Side-chain replacements in a nanobody against a GIY-YIG nuclease family protein

The target is a GIY-YIG nuclease family protein from a Deltaproteobacteria bacterium, possibly a single domain of it: MAQVILYQVINIDREEMFFGTTSVELEKEVERLSKLGANGPMKEWKKGDILQWRPLTEKIDENVAKTLHAEIQKKTPPNKFRVIQT

The starting binder is a 125-residue nanobody: EVQLLESGGGLVQPGGSLRLSCAASGRTDNILSMGWFRQAPGKGREFVATIFVASGITYYGDSVKGRFTISRDNSKNTAYLQMNSLRAEDTAVYYCAAFVARQYKGYTYFLDMYWGQGTQVTVSS

Predicted structure:
């Protein structure tokens, strides 16, 4: 059974965030996302933006994580941060 | 905060049935899912089942699929795990768990996982 974490990436400068799941180390996942360019959730983010990322769960069942992902990104974030749908 | 109160564990014979309950109290409005994990002696925690509050979607671990059924009573904030066709390898402490979405200060969105104290299930002749 595949196991993943659910994580959050936050752009402080743009007041935007997104969620995702990954089976790899979170820092490597963030690096991979940063290289996707126009195909990824960071397409409008600039070099020098202040980013934070963190796991939201331990490794859990992939299907549970995907459903949590879908549910949490519907929640209104604090301070009117925009949630990029992923 | 959310508090989880588990009940229903015990000793049963192989092939028997048992029903666990997990009642949630406190700030229950942001519970996304309720479920169970289990831990046998010398093993790590194993996912058993979960049910999502809004959608009713359920997931089961491979070792229990077809034998266990998770359900929820919305009016009581209580999840139930019906365990049928029990086997010796189901012997474990069963922990209720809940994923709760809550804001922290500022812009960080938090997903907290709350745990019950666990209830022992023993399947033995």
């Amino acid at each position: 059974m595949a196991q993943v974490i659910l994580y959050q990436v936050i752009n402080i400068d743009r007041e935007e965030m997104f969620f995702g799941t990954t089976s790899v180390e979170l820092e490597k996942e963030v690096e991979r996302l940063s290289k996707l360019g126009a195909n990824g959730p960071m397409k409008e983010w600039k070099k020098g933006d202040i980013l934070q990322w963190r796991p939201l769960t331990e490794k859990i069942d992939e299907n549970v994580a995907k459903t949590l992902h879908a549910e949490i990104q519907k929640k209104t974030p604090p301070n009117k941060f925009r949630v990029i749908q992923t | 905060e959310v508090q989880l109160l588990e009940s229903g564990g015990g000793l049963v014979q192989p092939g028997g049935s048992l029903r666990l309950s997990c009642a949630a109290s406190g700030r229950t409005d942001n519970i996304l899912s309720m479920g169970w994990f289990r831990q046998a002696p010398g093993k790590g925690r194993e996912f058993v089942a979960t049910i999502f509050v809004a959608s009713g979607i359920t997931y089961y671990g491979d070792s229990v699929k077809g034998r266990f059924t998770i359900s929820r009573d919305n009016s009581k904030n209580t999840a139930y795990l019906q365990m049928n066709s029990l086997r010796a390898e189901d012997t474990a402490v069963y922990y209720c768990a809940a994923f709760v979405a809550r804001q922290y200060k500022g812009y960080t969105y938090f997903l907290d996982m709350y745990w019950g104290q666990g209830t022992q299930v023993t399947v033995s002749s």

The site has a helical part, running from target N63 to I72, and a neighbouring stretch of strands and loops that includes R54, L56 and F81. The nanobody sets CDR1 and CDR2 against the helix, while CDR3 reaches across to the strands and loops. Numbering is sequential along each chain, with no antibody scheme.

All structures and binding outcomes here are computed predictions, and none is measured. Each mutant is made from the best design so far, the incumbent, and replacements are always in the binder.

The first mutant combines F52V in CDR2 with F99G in CDR3. F52 lies against target T67, L68 and E71, and F99 against T57, I60 and L68. Once these replacements are made, the predicted interaction is severely undermined. No reliable bound arrangement emerges. Stripping both rings from around target L68 probably removes too much packing, though their shares cannot be separated.

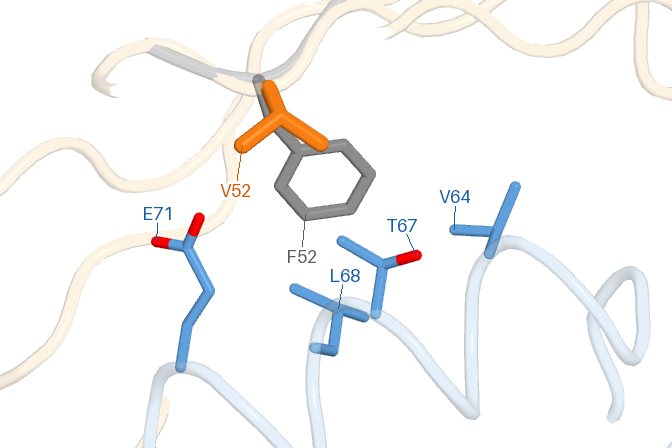
F52V laid onto the earlier pose near target V64, T67, L68 and E71, with the old side chain gray, the new one orange and target residues blue. In every panel, a dashed line is a polar contact in that particular model; the text goes by what most predictions agree on, which may be fewer bonds.

Next come L32T in CDR1 and Y59V in CDR2. L32 touches target L68, while Y59 rests on N63, V64 and T67 and hydrogen bonds to T67. What this pair does is sharply reduce predicted binding. Again the binder cannot be placed with confidence. Short, branched side chains plausibly fail to reach the helix, and valine has no hydroxyl to offer.

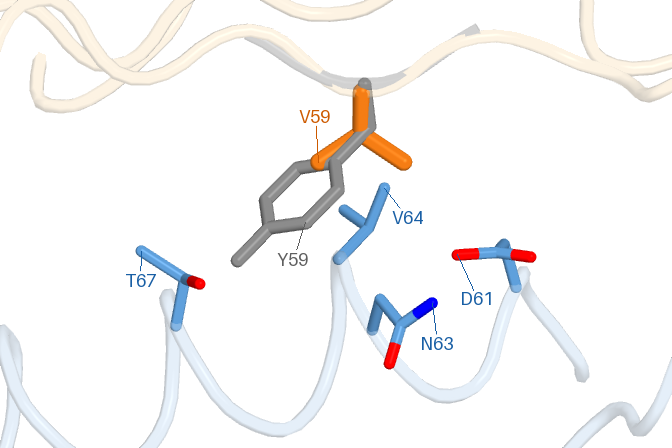
Y59V laid onto the earlier pose, with target D61, N63, V64 and T67.

F99Y and A101F both fall in CDR3, where F99 meets target T57, I60 and L68 and A101 only grazes K75. Relative to the incumbent, predicted binding improves greatly, and both are carried forward. Y99 keeps T57 and L68, and F101 covers target I72 and K75. Binder Y59 gains a hydrogen bond to the target N63 backbone, and binder Y107 and Y109 reach target I10 and M17, respectively. In the framework, R45 loses its salt bridge to target E58, and F47 leaves target D61 and V64. The new ring at 101 may fill an underused hydrophobic patch, but Y99 could also contribute.

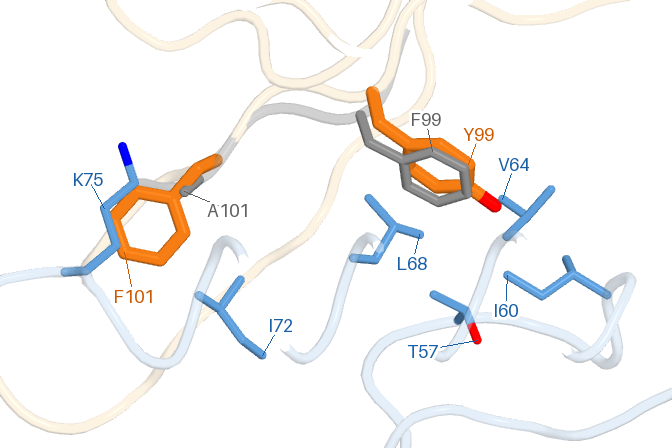
F99Y and A101F, with target T57, I60, L68, I72 and K75.

On this new incumbent, F52L is paired with Y107H in CDR3. F52 now touches target V64, T67, L68 and E71, while Y107 lies against I10, I12 and F81 and makes a backbone hydrogen bond to Q8. With both in place, the modelled interaction is much weaker. L52 retains only T67, and H107 keeps Q8 and F81 but leaves the isoleucines. Lost nonpolar contact at either position could be responsible.

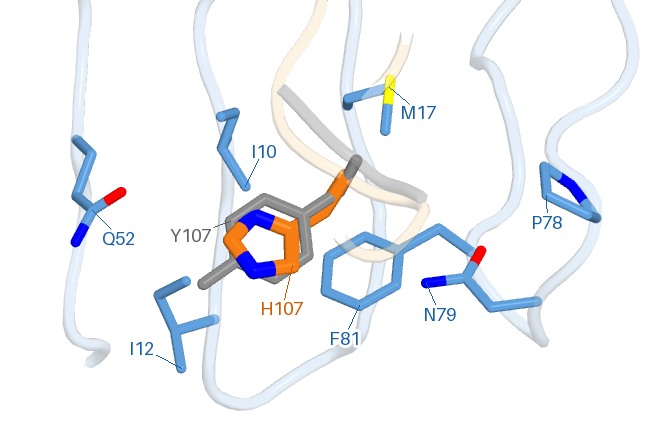
Y107H, with target I10, I12, M17 and F81.

F101R alone replaces the ring that covers target I72 and K75. Its effect is to cut predicted binding sharply. The arginine holds I72 but loses K75, and new contacts elsewhere, including a backbone hydrogen bond from binder S55 to target E71, do not compensate. A positive charge probably sits poorly between an isoleucine and a lysine.

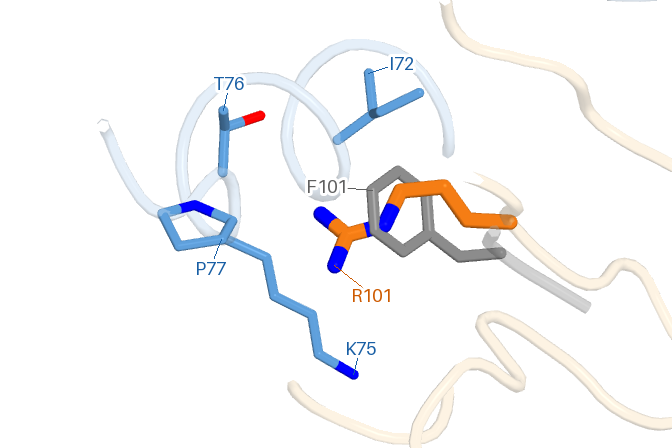
F101R, with target I72, K75, T76 and P77.

L111F enlarges a CDR3 leucine that touches target L56 and I72. Against the incumbent, computed binding deteriorates badly. The ring adds target L6, T57 and L68, but the backbone hydrogen bonds joining binder Y109 to target R54 and binder Y59 to target N63 disappear. The extra bulk may prop the surfaces apart, so touching more residues need not mean fitting better.

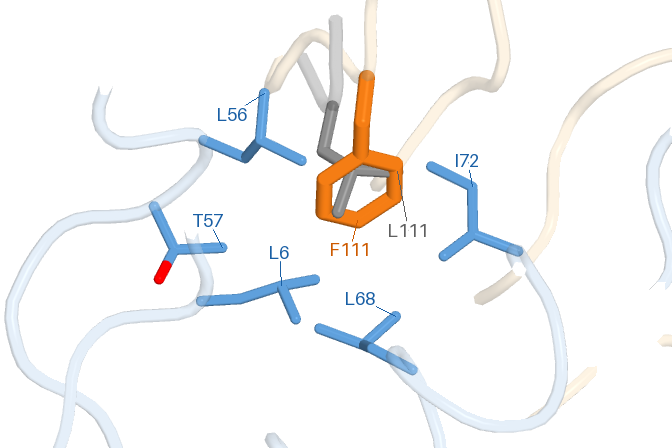
L111F, with target L6, L56, T57, L68 and I72.

F101R returns alongside G106I in CDR3. F101 lies on target I72 and K75, and G106 just brushes P78. Once both are made, the predicted interaction is greatly weakened. I106 reaches target F81, and binder Y109 leaves target M17. This time R101 keeps both I72 and K75, which suggests that arginine's trouble lies in its chemistry more than its reach.

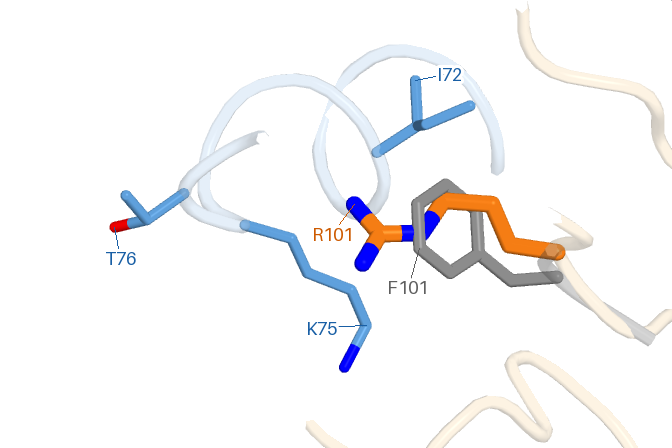
F101R, with target I72, K75 and T76.

F101P with Y107N changes the ring on target I72 and K75 and the ring on I10, I12 and F81. What these replacements do is reduce predicted binding. P101 makes no lasting contact, and N107 keeps only F81, giving up the backbone bond to target Q8 as well. Both side chains are probably too small to cover these hydrophobic patches.

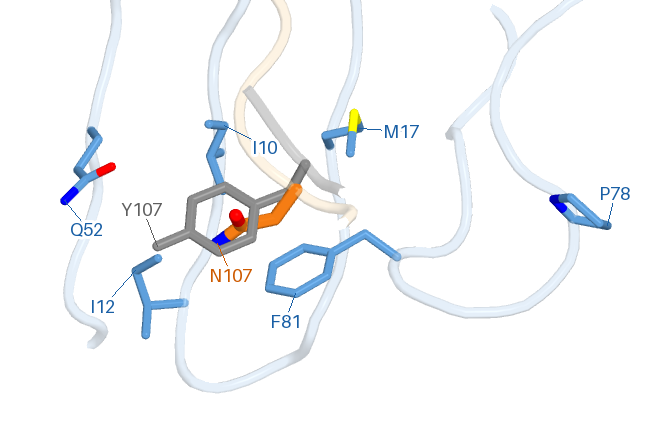
Y107N, with target I10, I12, M17 and F81.

Y107W puts a larger ring where tyrosine meets target I10, I12 and F81. Relative to the incumbent, predicted binding is essentially unchanged, and tyrosine stays. Tryptophan keeps I10, F81 and the backbone bond to target Q8 while losing I12. A large aromatic seems sufficient here, with the I12 contact dispensable.

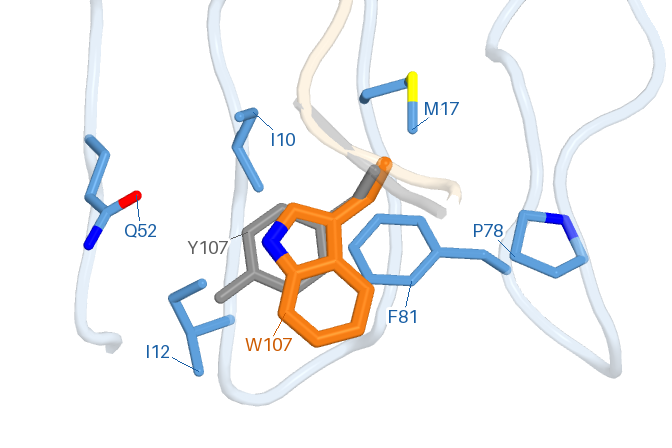
Y107W, with target I10, I12, M17 and F81.

S55T in CDR2 comes with Y109W in CDR3. S55 skims target E71, while Y109 touches M17 and F19 and makes backbone hydrogen bonds to Q8 and R54. Once the pair is made, the modelled interaction is roughly preserved, and neither is kept. T55 remains peripheral. W109 holds M17, F19 and R54 and adds target K75 and P77 but loses the Q8 bond, so gains and losses may cancel.

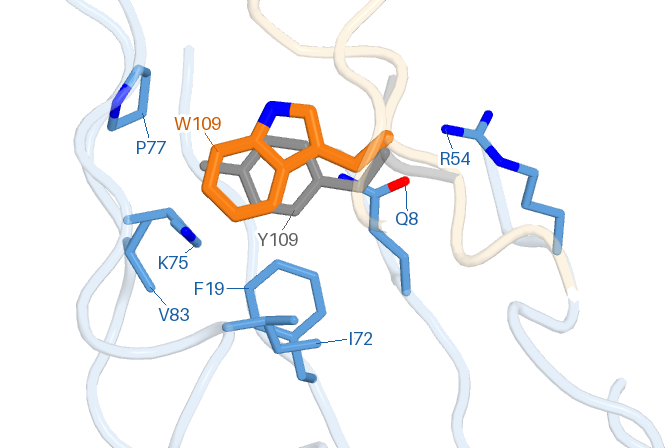
Y109W, with target Q8, F19, R54, K75 and P77.

L32I and F52Y both face the helix, where L32 touches target L68 and F52 spans V64, T67, L68 and E71. Together they lower predicted binding steeply. Y52 loses V64, yet I32 adds target E71, I72 and K75, and binder A54 and S55 gain backbone hydrogen bonds to E71. The contacts do not readily explain so large a loss, although burying the new hydroxyl could be costly.

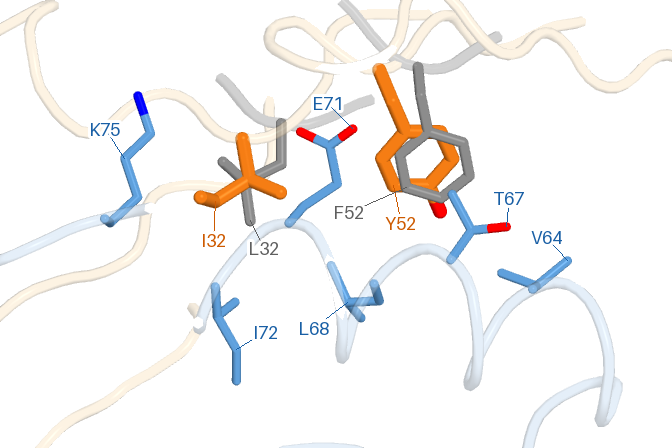
F52Y and L32I, with target V64, T67, L68, E71, I72 and K75.

F52W with Y109K alters that same helix-facing ring and the tyrosine on target M17 and F19. Compared with the incumbent, expected binding deteriorates severely. There is no dependable pose to inspect. Tryptophan may crowd the helix, or lysine may bring charge into a nonpolar patch.

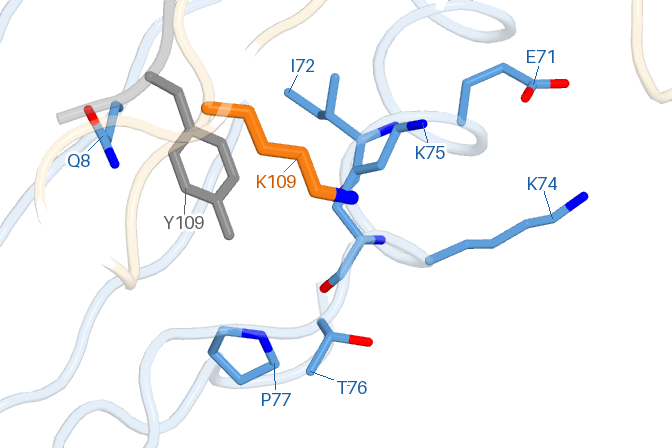
Y109K laid onto the earlier pose, with target Q8, E71, I72, K75 and P77.

L111V shortens the leucine lying on target L56 and I72. Once it is made, the predicted interaction is weakened. Valine keeps L56 and trades I72 for T57, while binder Y109 loses its backbone bond to target Q8. Taken with the phenylalanine result, this suggests a space closely matched to leucine.

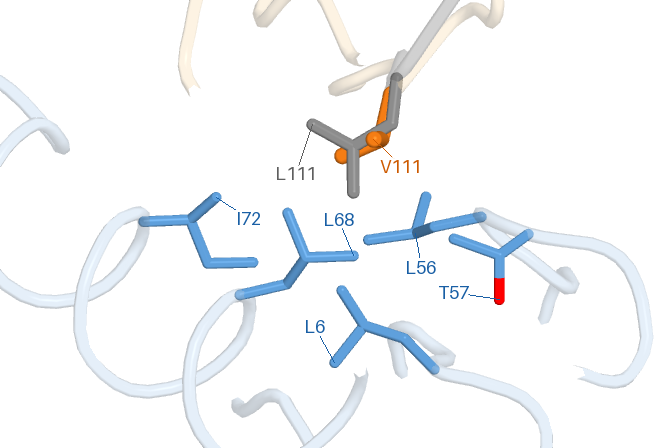
L111V, with target L6, L56, T57, L68 and I72.

T108I changes a CDR3 threonine that rests against target R54. What it does is boost predicted binding, and this mutant becomes the incumbent. Isoleucine has the same partner, so the contacts alone do not explain the gain. It keeps threonine's branching and may pack better along the aliphatic part of the arginine.

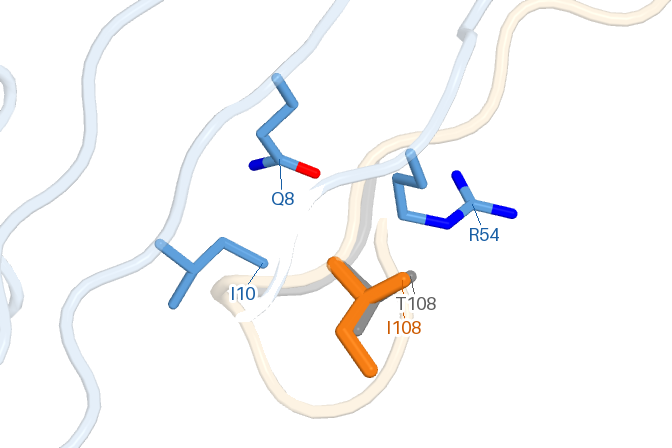
T108I, with target Q8, I10 and R54.

A54R in CDR2 is combined with M113Q in CDR3. A54 hardly reaches target E71, and M113 has no consistent partner. Relative to the incumbent, computed binding stays about the same, and neither is retained. The binder's new arginine and glutamine are just as detached, which probably explains the tolerance.

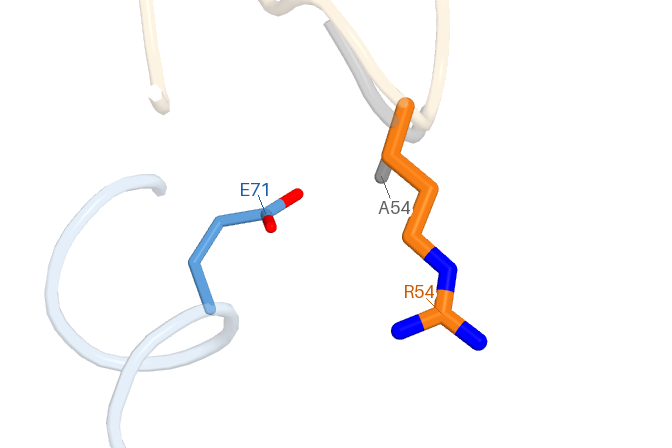
Binder A54R, with target E71.

K105P replaces a CDR3 lysine whose backbone hydrogen bonds to target N79. With proline in place, the predicted interaction is undermined. That bond disappears, and binder L111 loses a contact it now has with target L68. Proline lacks an amide hydrogen and restricts the backbone, and either property could disturb the loop.

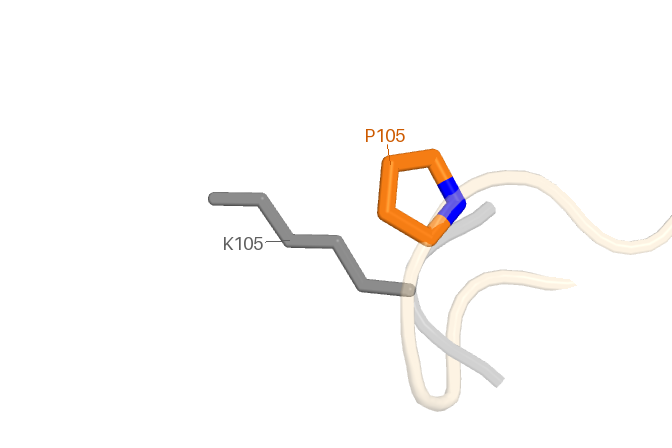
K105P, with no target residue close enough to be drawn.

F52Y is now paired with Y109L. In this incumbent F52 touches target T67 and L68. Y109 lies among target Q8, M17, F19, I72 and K75, with backbone bonds to Q8 and R54 and a hydrogen bond to the K75 backbone. What the pair does is greatly reduce predicted binding. L109 keeps the Q8 and R54 bonds but loses M17 and K75, Y52 adds target E71, and binder Y99 and L111 both leave target T57. Leucine probably cannot span the tyrosine's site, though F52Y, present in an earlier large loss, is equally suspect.

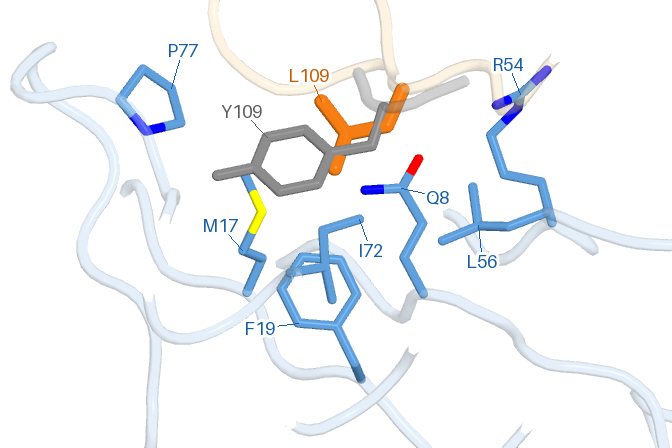
Y109L, with target Q8, M17, F19, R54 and I72.

The best design overall carries F99Y, A101F and T108I: EVQLLESGGGLVQPGGSLRLSCAASGRTDNILSMGWFRQAPGKGREFVATIFVASGITYYGDSVKGRFTISRDNSKNTAYLQMNSLRAEDTAVYYCAAYVFRQYKGYIYFLDMYWGQGTQVTVSS

It is predicted to bind far better than the start, with moderate confidence in the modelled interface.

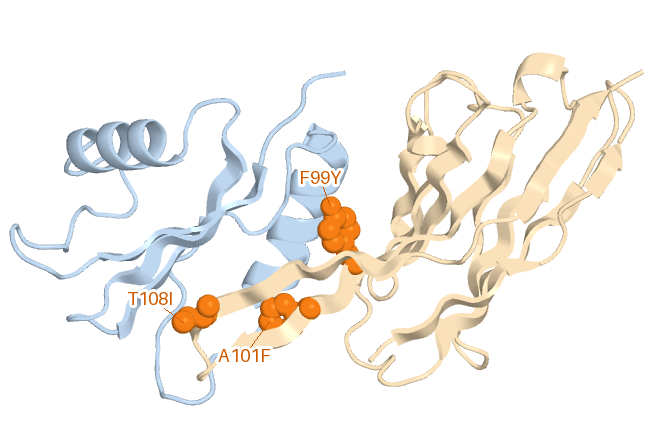
The whole final complex, with the target pale blue, the binder pale orange and side chains that differ from the start as orange spheres.

The predictions favor a binder that covers the target helix with well-fitted hydrophobic and aromatic side chains: L32, F52 and Y99 around target L68, Y59 hydrogen bonding to target N63 and T67, and F101 over target I72 and K75. Toward the strands, they favor tyrosine or tryptophan at binder positions 107 and 109, I108 beside F110 against target R54, and leucine at 111. The CDR3 backbone should remain able to hydrogen bond to target Q8, R54 and N79, while binder positions 54, 55 and 113 tolerate the changes tried.

They disfavor arginine at 101, proline at 105, and either phenylalanine or valine at 111. Every mutant that alters L32 or F52, or shrinks the rings at 59, 99, 107 or 109, also fares worse, although those replacements always come in pairs and cannot be blamed individually. Added contacts, including backbone bonds to target E71, are no assurance of better predicted binding.